# Shaping a nanobody against a META domain-containing protein

The nanobody covered a patch of β-strands and adjoining loops on its target, a META domain-containing protein from Pseudomonadota. This surface presented a phenylalanine among small, polar and charged residues.

Target sequence: MRALAGALFALSLAACATSAPPPGNVHLAGTSWLRVDDLDANPHGATMSFTAEGASGETGCNRWFSAVTQNGEALRFGNIGTTRRACLTGMQADTERNLLQALRATRYAHYDQDALVLLDEQQTVIARFNAQ

Starting nanobody: QVKLQESGGGLVQPGESLTLSCAVSVRLSSINLAGWYRQAPGKQREMVASIFSDGITYYLDSVKGRFTVSRDNTKNTVKLQMNSLKPEDTAIYYCNAVKLYRGDYAEYWGQGTQVTVSS

Predicted complex (target, then binder):
């Protein structure tokens, strides 16, 4: 985790001392995620993958992409672009709108067990993703 | 400023193949997403195929299995191999490129190349 200047807890938990997940250590580059808190609305799901340069995925309708800034658990998406095709169903359009709204509102991320949780500035949970 | 120049369009019979090529004026390694859109008369422009810098691709459902997008970083080109062409594929095809900047992105378009599949 390159951006962990304030994440000393991750280093203290790197030892083979416990089975508890390390607090405050969010490693995102190279990871891929499926949004799970809205699957009833869109069974195809929205996805998010991180690279060294940013993030991209499926909205349920289009491909999306964005630059990412991360410092420890602080996470911010830049302006978000999409491939801009018309969605086939209202459900797909709703899934896209809800994902993009969540991405724009994101200020923090952390792991809850194996799930990736996105939080807004008030630290309210706004999206939940499982590893792919 | 990124400039995109398409080539390879033309008139073909149904079932034939064409290869579109897009010359990119900067190192292709600096382009995070490249791809192809098309616009038929009276219709909105639609994404046909996209390829990310890490090689992940995305296709319009109606072309999946027939079209293949690829990047050639050595020649600074993005290609679209179009097989089993149908009259419904008739459109102007546009090359598209996206560069990510800190906090934002820039998007670039070519001028388009006509593909006509006779009926």
């Amino acid at each position: 985790m390159r951006a962990l200047a304030g994440a000393l807890f991750a280093l203290s938990l790197a030892a083979c001392a416990t089975s508890a997940p390390p607090p405050g250590n969010v490693h995102l580059a190279g990871t891929s995620w499926l949004r799970v808190d809205d699957l009833d609305a869109n069974p195809h799901g929205a996805t998010m993958s991180f690279t060294a340069e940013g993030a991209s995925g499926e909205t349920g309708c289009n491909r999306w992409f964005s630059a990412v800034t991360q410092n420890g658990e602080a996470l911010r998406f830049g302006n978000i672009g999409t491939t801009r095709r018309a969605c086939l169903t209202g459900m797909q359009a709703d899934t896209e709108r809800n994902l993009l709204q969540a991405l724009r509102a994101t200020r923090y991320a952390h792991y809850d067990q194996d799930a990736l949780v996105l939080l807004d500035e008030q630290q309210t949970v706004i999206a939940r993703f499982n590893a792919q | 400023q990124v400039k995109l120049q398409e080539s390879g369009g033309g008139l073909v019979q149904p079932g034939e193949s064409l290869t579109l090529s897009c010359a990119v004026s900067v190192r292709l390694s600096s382009i995070n997403l490249a791809g192809w859109y098309r616009q038929a008369p009276g219709k909105q422009r639609e994404m046909v195929a996209s390829i990310f810098s890490d090689g992940i691709t995305y296709y319009l459902d109606s072309v999946k299995g027939r079209f293949t997008v690829s990047r050639d970083n050595t020649k600074n080109t993005v290609k679209l191999q179009m097989n089993s062409l149908k009259p419904e594929d008739t459109a102007i095809y546009y090359c598209n490129a996206v560069k990510l900047y800190r906090g934002d992105y820039a998007e670039y378009w070519g001028q388009g190349t006509q593909v006509t599949v006779s009926s």

All structures and outcomes described here are unverified predictions from a structural model, not measurements. Residues are numbered sequentially along each chain, not by an antibody scheme.

Initially, the nanobody's Leu33, Val98 and Tyr105 gathered around target Phe65, while CDR2 lay against target Arg63 and CDR3 reached target Asn79 and Arg84. Each design altered the best nanobody so far, called the working design.

## 1. Tyr58→Asp

The predicted affinity of the Tyr58→Asp variant was far higher than that of the starting nanobody. In CDR2, tyrosine had rested against target Glu58 and Arg63. Aspartate kept the Arg63 contact and formed a salt bridge with target Arg85, probably outweighing repulsion from Glu58. Framework residues Tyr37 and Met47 also gained hydrogen bonds to the backbone of target Arg84. This became the working design.

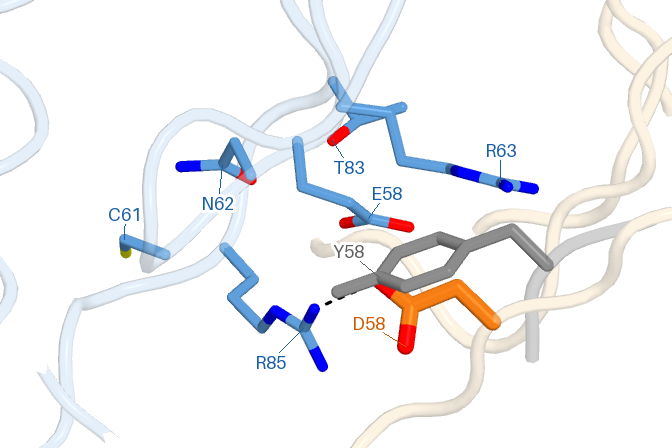
Tyr58→Asp, with the old side chain gray, the new one orange and target residues, including Glu58, Arg63 and Arg85, blue. The close-ups each come from a single predicted structure, whose polar contacts are dashed; the discussion ignores those that don't recur across predictions.

## 2. Asn32→Tyr

Asn32→Tyr made for a much worse predicted binder and was discarded. The CDR1 asparagine had only grazed target Glu53, whereas tyrosine pressed against it and hydrogen-bonded to target Ser56. The framework, however, lost its hydrogen bonds to target Arg84, so accommodating tyrosine may have shifted the nanobody.

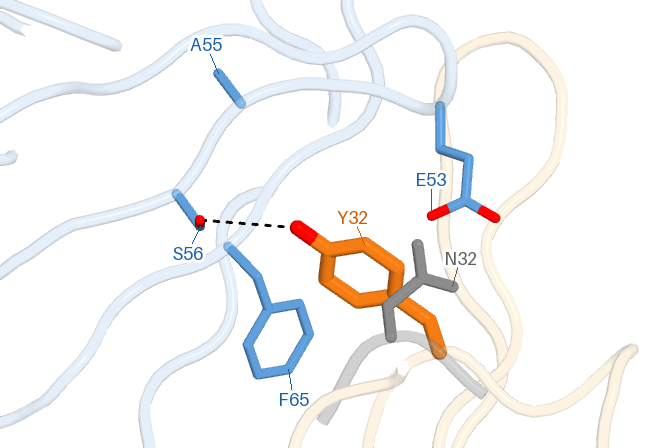
Asn32→Tyr beside target Glu53, Ala55, Ser56 and Phe65.

## 3. Tyr59→Thr

The Tyr59→Thr variant was expected to bind about as well as the working design. This CDR2 position hydrogen-bonded to target Arg85 through its backbone, which either residue could supply. Tyrosine stayed.

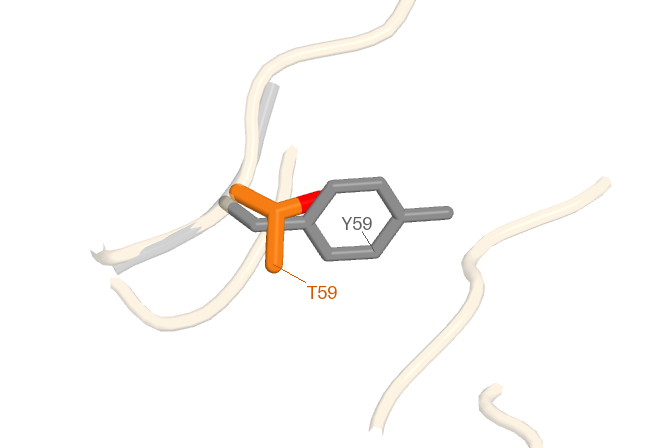
Tyr59→Thr, with no target residue close enough to draw.

## 4. Ile56→Thr

With Ile56→Thr, computed affinity rose above that of the working design. Isoleucine in CDR2 had held target Arg63 through a backbone hydrogen bond. Threonine preserved it and added one from its hydroxyl, a plausible partner for arginine. The substitution was carried forward.

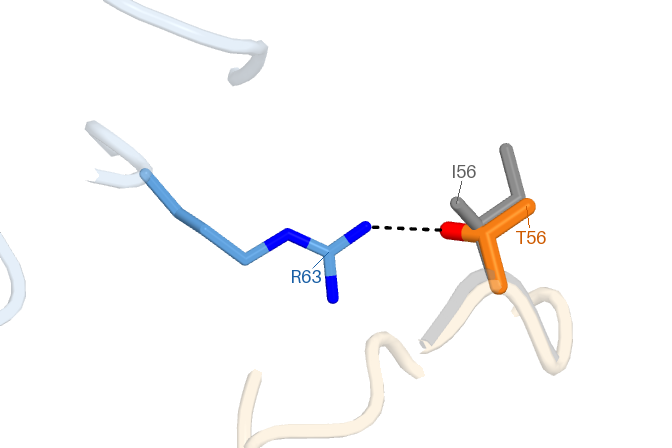
Ile56→Thr beside target Arg63.

## 5. Asn32→Tyr, Val98→Ile and Tyr101→Ile

Together, Asn32→Tyr, Val98→Ile and Tyr101→Ile gave a worse predicted binder. Tyr32 reached beyond target Glu53 to Ala55, Ser56 and Phe65. In CDR3, Ile98 kept valine's contact with target Phe65, and Ile101 brushed target Ala67 where tyrosine had lacked a steady partner. Lost framework contacts with target Arg84 and Arg85 may have outweighed these additions. The combination was dropped.

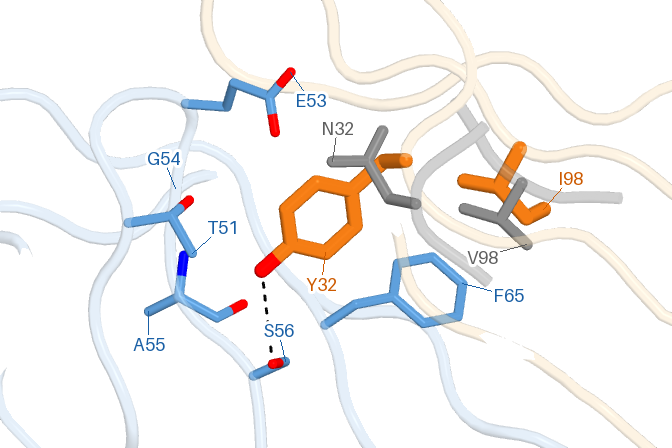
Asn32→Tyr and Val98→Ile near target Glu53, Ser56 and Phe65.

## 6. Asn32→Tyr

Tried alone with Thr56 now present, Asn32→Tyr was predicted to bind far more weakly than the working design. Tyrosine made the same contacts as in design 5, and the framework again lost contacts with target Arg84 and Arg85. The two isoleucines in that design had apparently softened the penalty. Asparagine stayed.

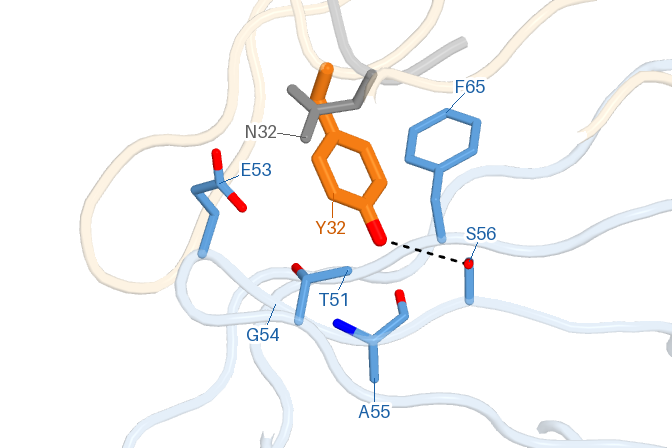
Asn32→Tyr against target Glu53, Ala55, Ser56 and Phe65.

## 7. Asn32→Phe, Leu33→Val and Tyr101→Ile

Modelled affinity was higher with Asn32→Phe, Leu33→Val and Tyr101→Ile, and all three entered the working design. Phe32 spread across target Glu53, Gly54, Ala55, Ser56 and Phe65. Val33 retained leucine's contact with target Phe65, and Ile101 skimmed target Ala67.

A ring with no hydroxyl to accommodate may have suited this patch, although the gain could not be assigned to one substitution. Framework contacts with target Arg84 were lost here too, so such losses alone could not explain tyrosine's poor results.

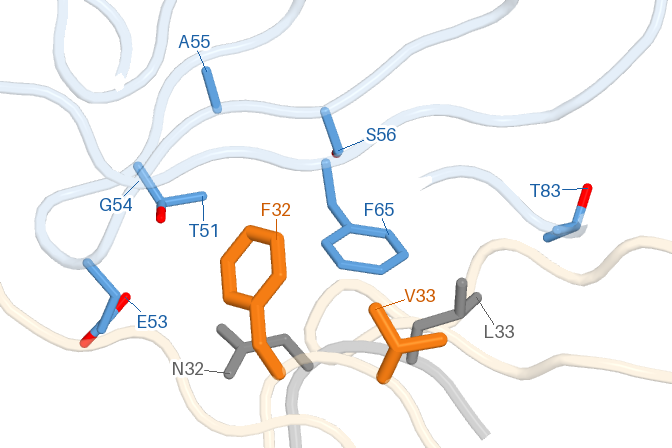
Asn32→Phe and Leu33→Val near target Glu53, Gly54, Ser56 and Phe65.

## 8. Val33→Trp, Leu100→Lys and Tyr105→Trp

Val33→Trp, Leu100→Lys and Tyr105→Trp produced a far poorer predicted binder and were discarded. Trp33 reached past target Phe65 to Arg63, Trp64, Thr82 and Thr83, while Trp105 stayed near tyrosine's site. Lys100 abandoned target Ser66 and Ala67 for Glu53. The nanobody's Phe32 lost much of its footing, suggesting that the larger side chains had displaced it.

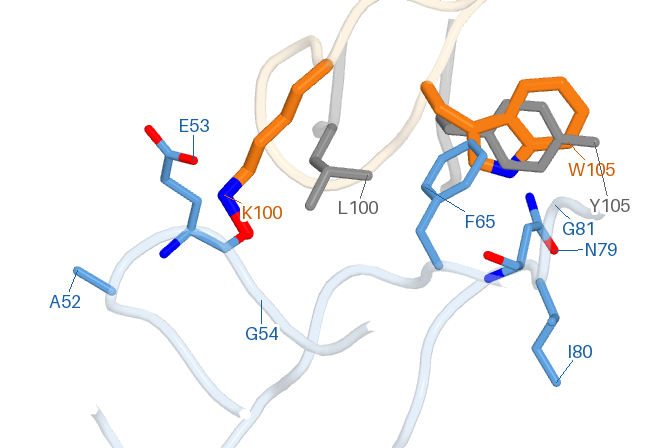
Tyr105→Trp and Leu100→Lys with target Glu53, Phe65 and Asn79.

## 9. Asp104→Glu

The Asp104→Glu variant was expected to bind more weakly than the working design. Both acids touched and hydrogen-bonded to target Asn79, but the neighbouring CDR3 residue Gly103 lost its backbone hydrogen bond to that asparagine. The extra methylene may have nudged the loop out of position. Aspartate was retained.

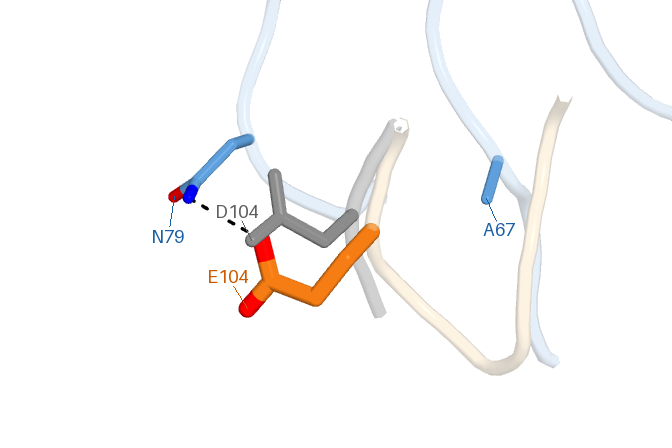
Asp104→Glu beside target Ala67 and Asn79.

## 10. Leu100→Ala

Predicted affinity fell sharply with Leu100→Ala. Leucine had covered target Ser66 and Ala67, whereas alanine merely grazed target Glu53. The nanobody's Phe32, Thr56 and Gly103 also lost contacts, suggesting that leucine's bulk braced the wider interface. Leucine stayed.

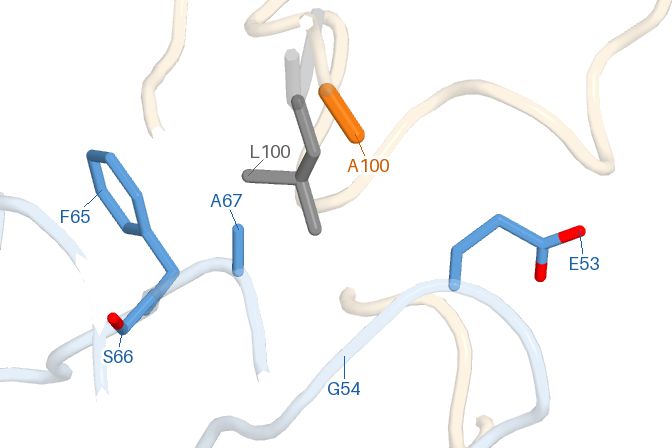
Leu100→Ala near target Glu53, Ser66 and Ala67.

## 11. Gly103→Asn

Gly103→Asn left predicted binding essentially unchanged and was not adopted. Asparagine maintained the backbone hydrogen bond with target Asn79 and added a bond to target Thr69. That addition perhaps only repaid the cost of shedding water.

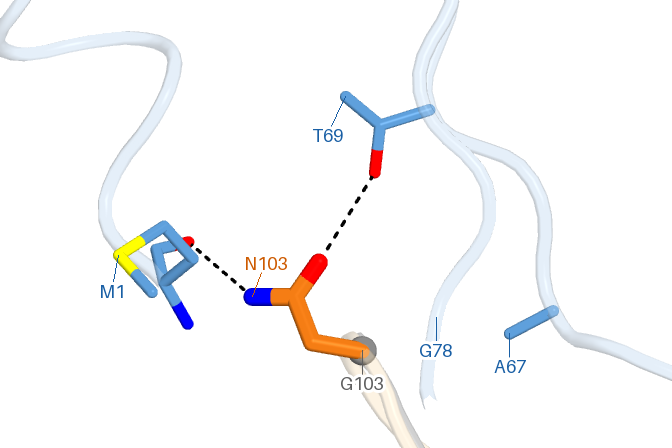
Gly103→Asn near target Ala67, Thr69 and Gly78.

## 12. Ser50→Asn

The Ser50→Asn variant was predicted to bind on par with the working design. In CDR2, serine had scarcely reached target Thr83. The longer asparagine settled against it without evident benefit, so serine remained.

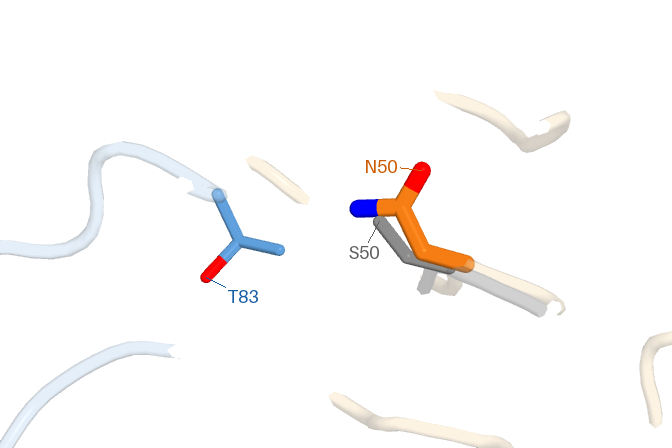
Ser50→Asn beside target Thr83.

## 13. Phe32→Leu, Ser50→Asp and Thr56→Asp

Computed affinity was far lower with Phe32→Leu, Ser50→Asp and Thr56→Asp, and none was kept. Of phenylalanine's target partners, Leu32 retained only Phe65. Asp50 pressed against target Thr83, while Asp56 formed a salt bridge with target Arg63 but approached the target's negative Glu58. Lost packing and crowded negative charge could both have contributed.

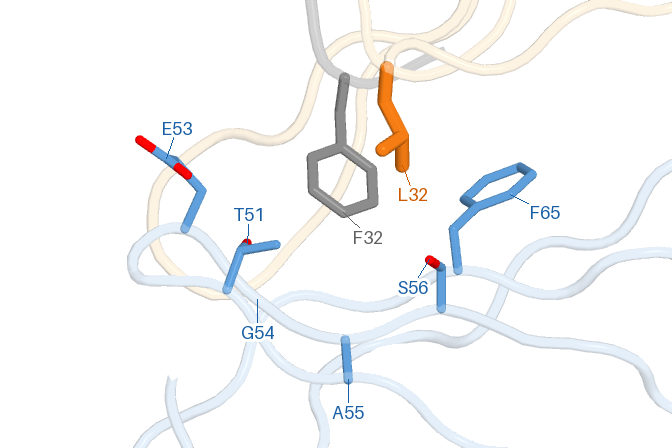
Phe32→Leu with target Glu53, Gly54, Ser56 and Phe65.

## 14. Phe32→Tyr, Val98→Ala and Tyr105→Gln

Phe32→Tyr, Val98→Ala and Tyr105→Gln made for a much worse modelled binder and were set aside. Tyr32 lost target Ala55 and Ser56, Ala98 offered target Phe65 a smaller side chain, and Gln105 lost target Asn79 and Gly81. Thinner packing around Phe65 was a likely cause, though the individual effects could not be separated.

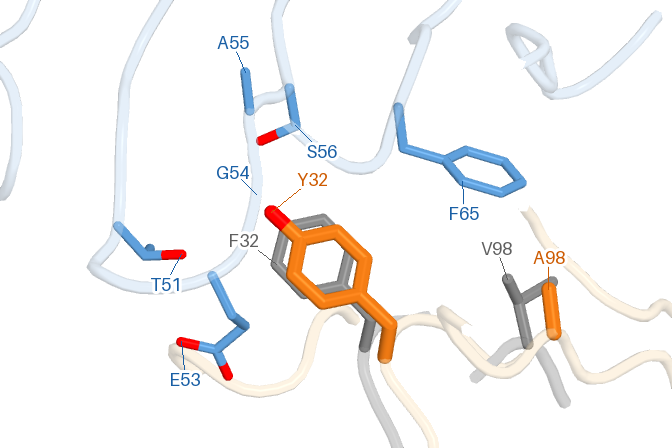
Phe32→Tyr and Val98→Ala near target Ala55, Ser56 and Phe65.

## 15. Tyr59→Arg, Ile101→Thr and Tyr105→Phe

The variant carrying Tyr59→Arg, Ile101→Thr and Tyr105→Phe was expected to bind much like the working design. Arg59 kept the backbone bond to target Arg85, and Thr101 remained peripheral. Phe105 preserved tyrosine's contacts and added target Ile80, suggesting that the ring mattered more than its hydroxyl. None was carried forward.

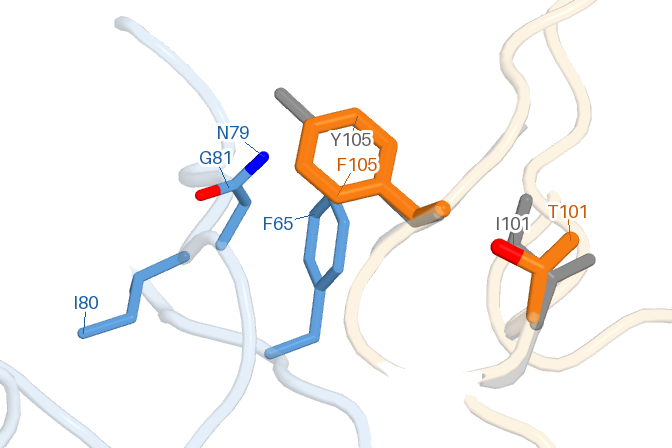
Tyr105→Phe and Ile101→Thr with target Phe65, Asn79, Ile80 and Gly81.

## 16. Thr56→Ile

Predicted affinity stayed about the same after the reversion Thr56→Ile. By this stage, threonine simply rested against target Arg63 without its earlier hydrogen bonds, and isoleucine did likewise. Threonine was retained, but its advantage in design 4 apparently depended on the surrounding residues.

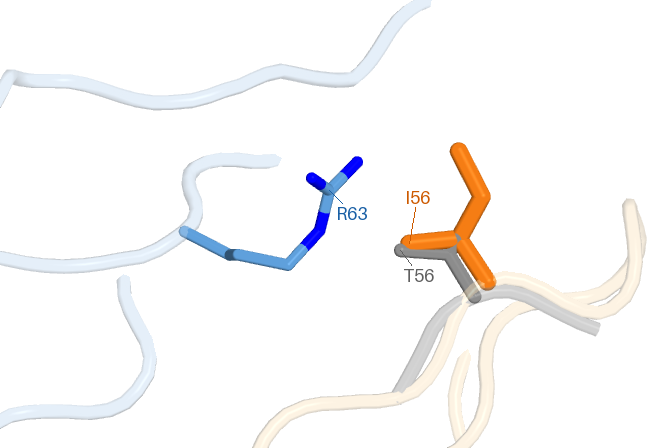
Thr56→Ile beside target Arg63.

## 17. Ile101→Thr

Ile101→Thr alone gave an essentially equivalent predicted binder. Both side chains only brushed target Ala67, probably too lightly for polarity to matter. Isoleucine stayed.

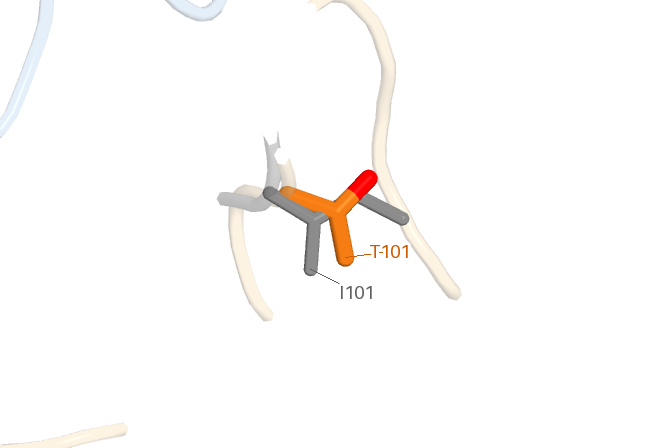
Ile101→Thr, with no target residue near enough to show.

## 18. Phe32→Tyr, Ser50→Asn and Leu100→Ile

With Phe32→Tyr, Ser50→Asn and Leu100→Ile, binding was predicted to be far weaker, and the working design stood. Tyr32 lost target Gly54, Asn50 leaned on target Thr83, and Ile100 added target Glu53 to leucine's contacts. The nanobody's Gly103 lost its bond to target Asn79. Since Ser50→Asn alone had been neutral, Tyr32 or the β-branched Ile100 seemed the likelier cause.

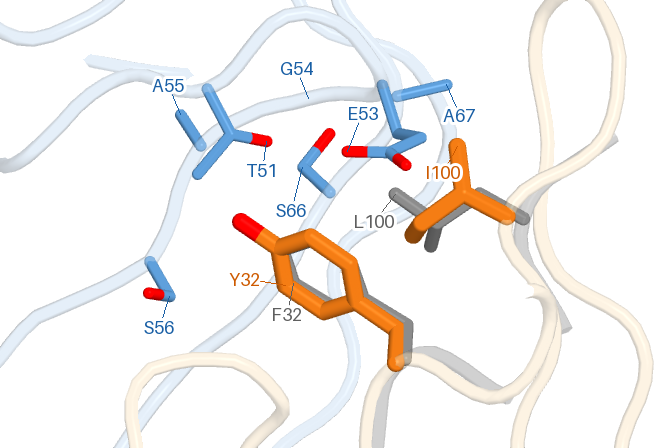
Phe32→Tyr and Leu100→Ile near target Glu53, Gly54, Ser66 and Ala67.

## The final design and the target's preferences

Design 7 was the best overall, with predicted binding far stronger than at the start. It carried Asn32→Phe, Leu33→Val, Ile56→Thr, Tyr58→Asp and Tyr101→Ile.

Final nanobody: QVKLQESGGGLVQPGESLTLSCAVSVRLSSIFVAGWYRQAPGKQREMVASIFSDGTTDYLDSVKGRFTVSRDNTKNTVKLQMNSLKPEDTAIYYCNAVKLIRGDYAEYWGQGTQVTVSS

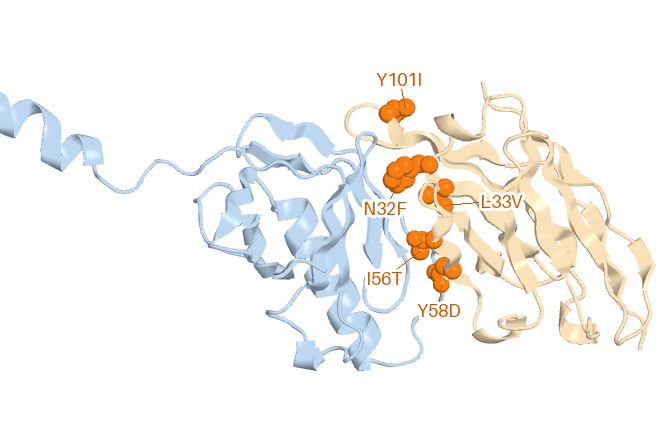
The final complex, with the target pale blue, the nanobody pale orange and the substituted side chains as orange spheres.

The predictions favored a hydrophobic cluster around target Phe65, built from the nanobody's Phe32, Val33, Val98 and an aromatic ring at 105, with Leu100 covering target Ser66 and Ala67. They also favored polar anchors on either side: Asp58 paired with target Arg85, and Asp104 and the backbone at 103 held target Asn79. Nanobody positions 59, 101 and 103 tolerated the replacements tried, as did 50 with asparagine and, in the final setting, 56 with isoleucine.

The predictions disfavored tyrosine at 32, alanine at 100 and glutamate at 104, along with combinations that crowded the cluster, thinned it, or paired thinner packing with more acidic residues in CDR2.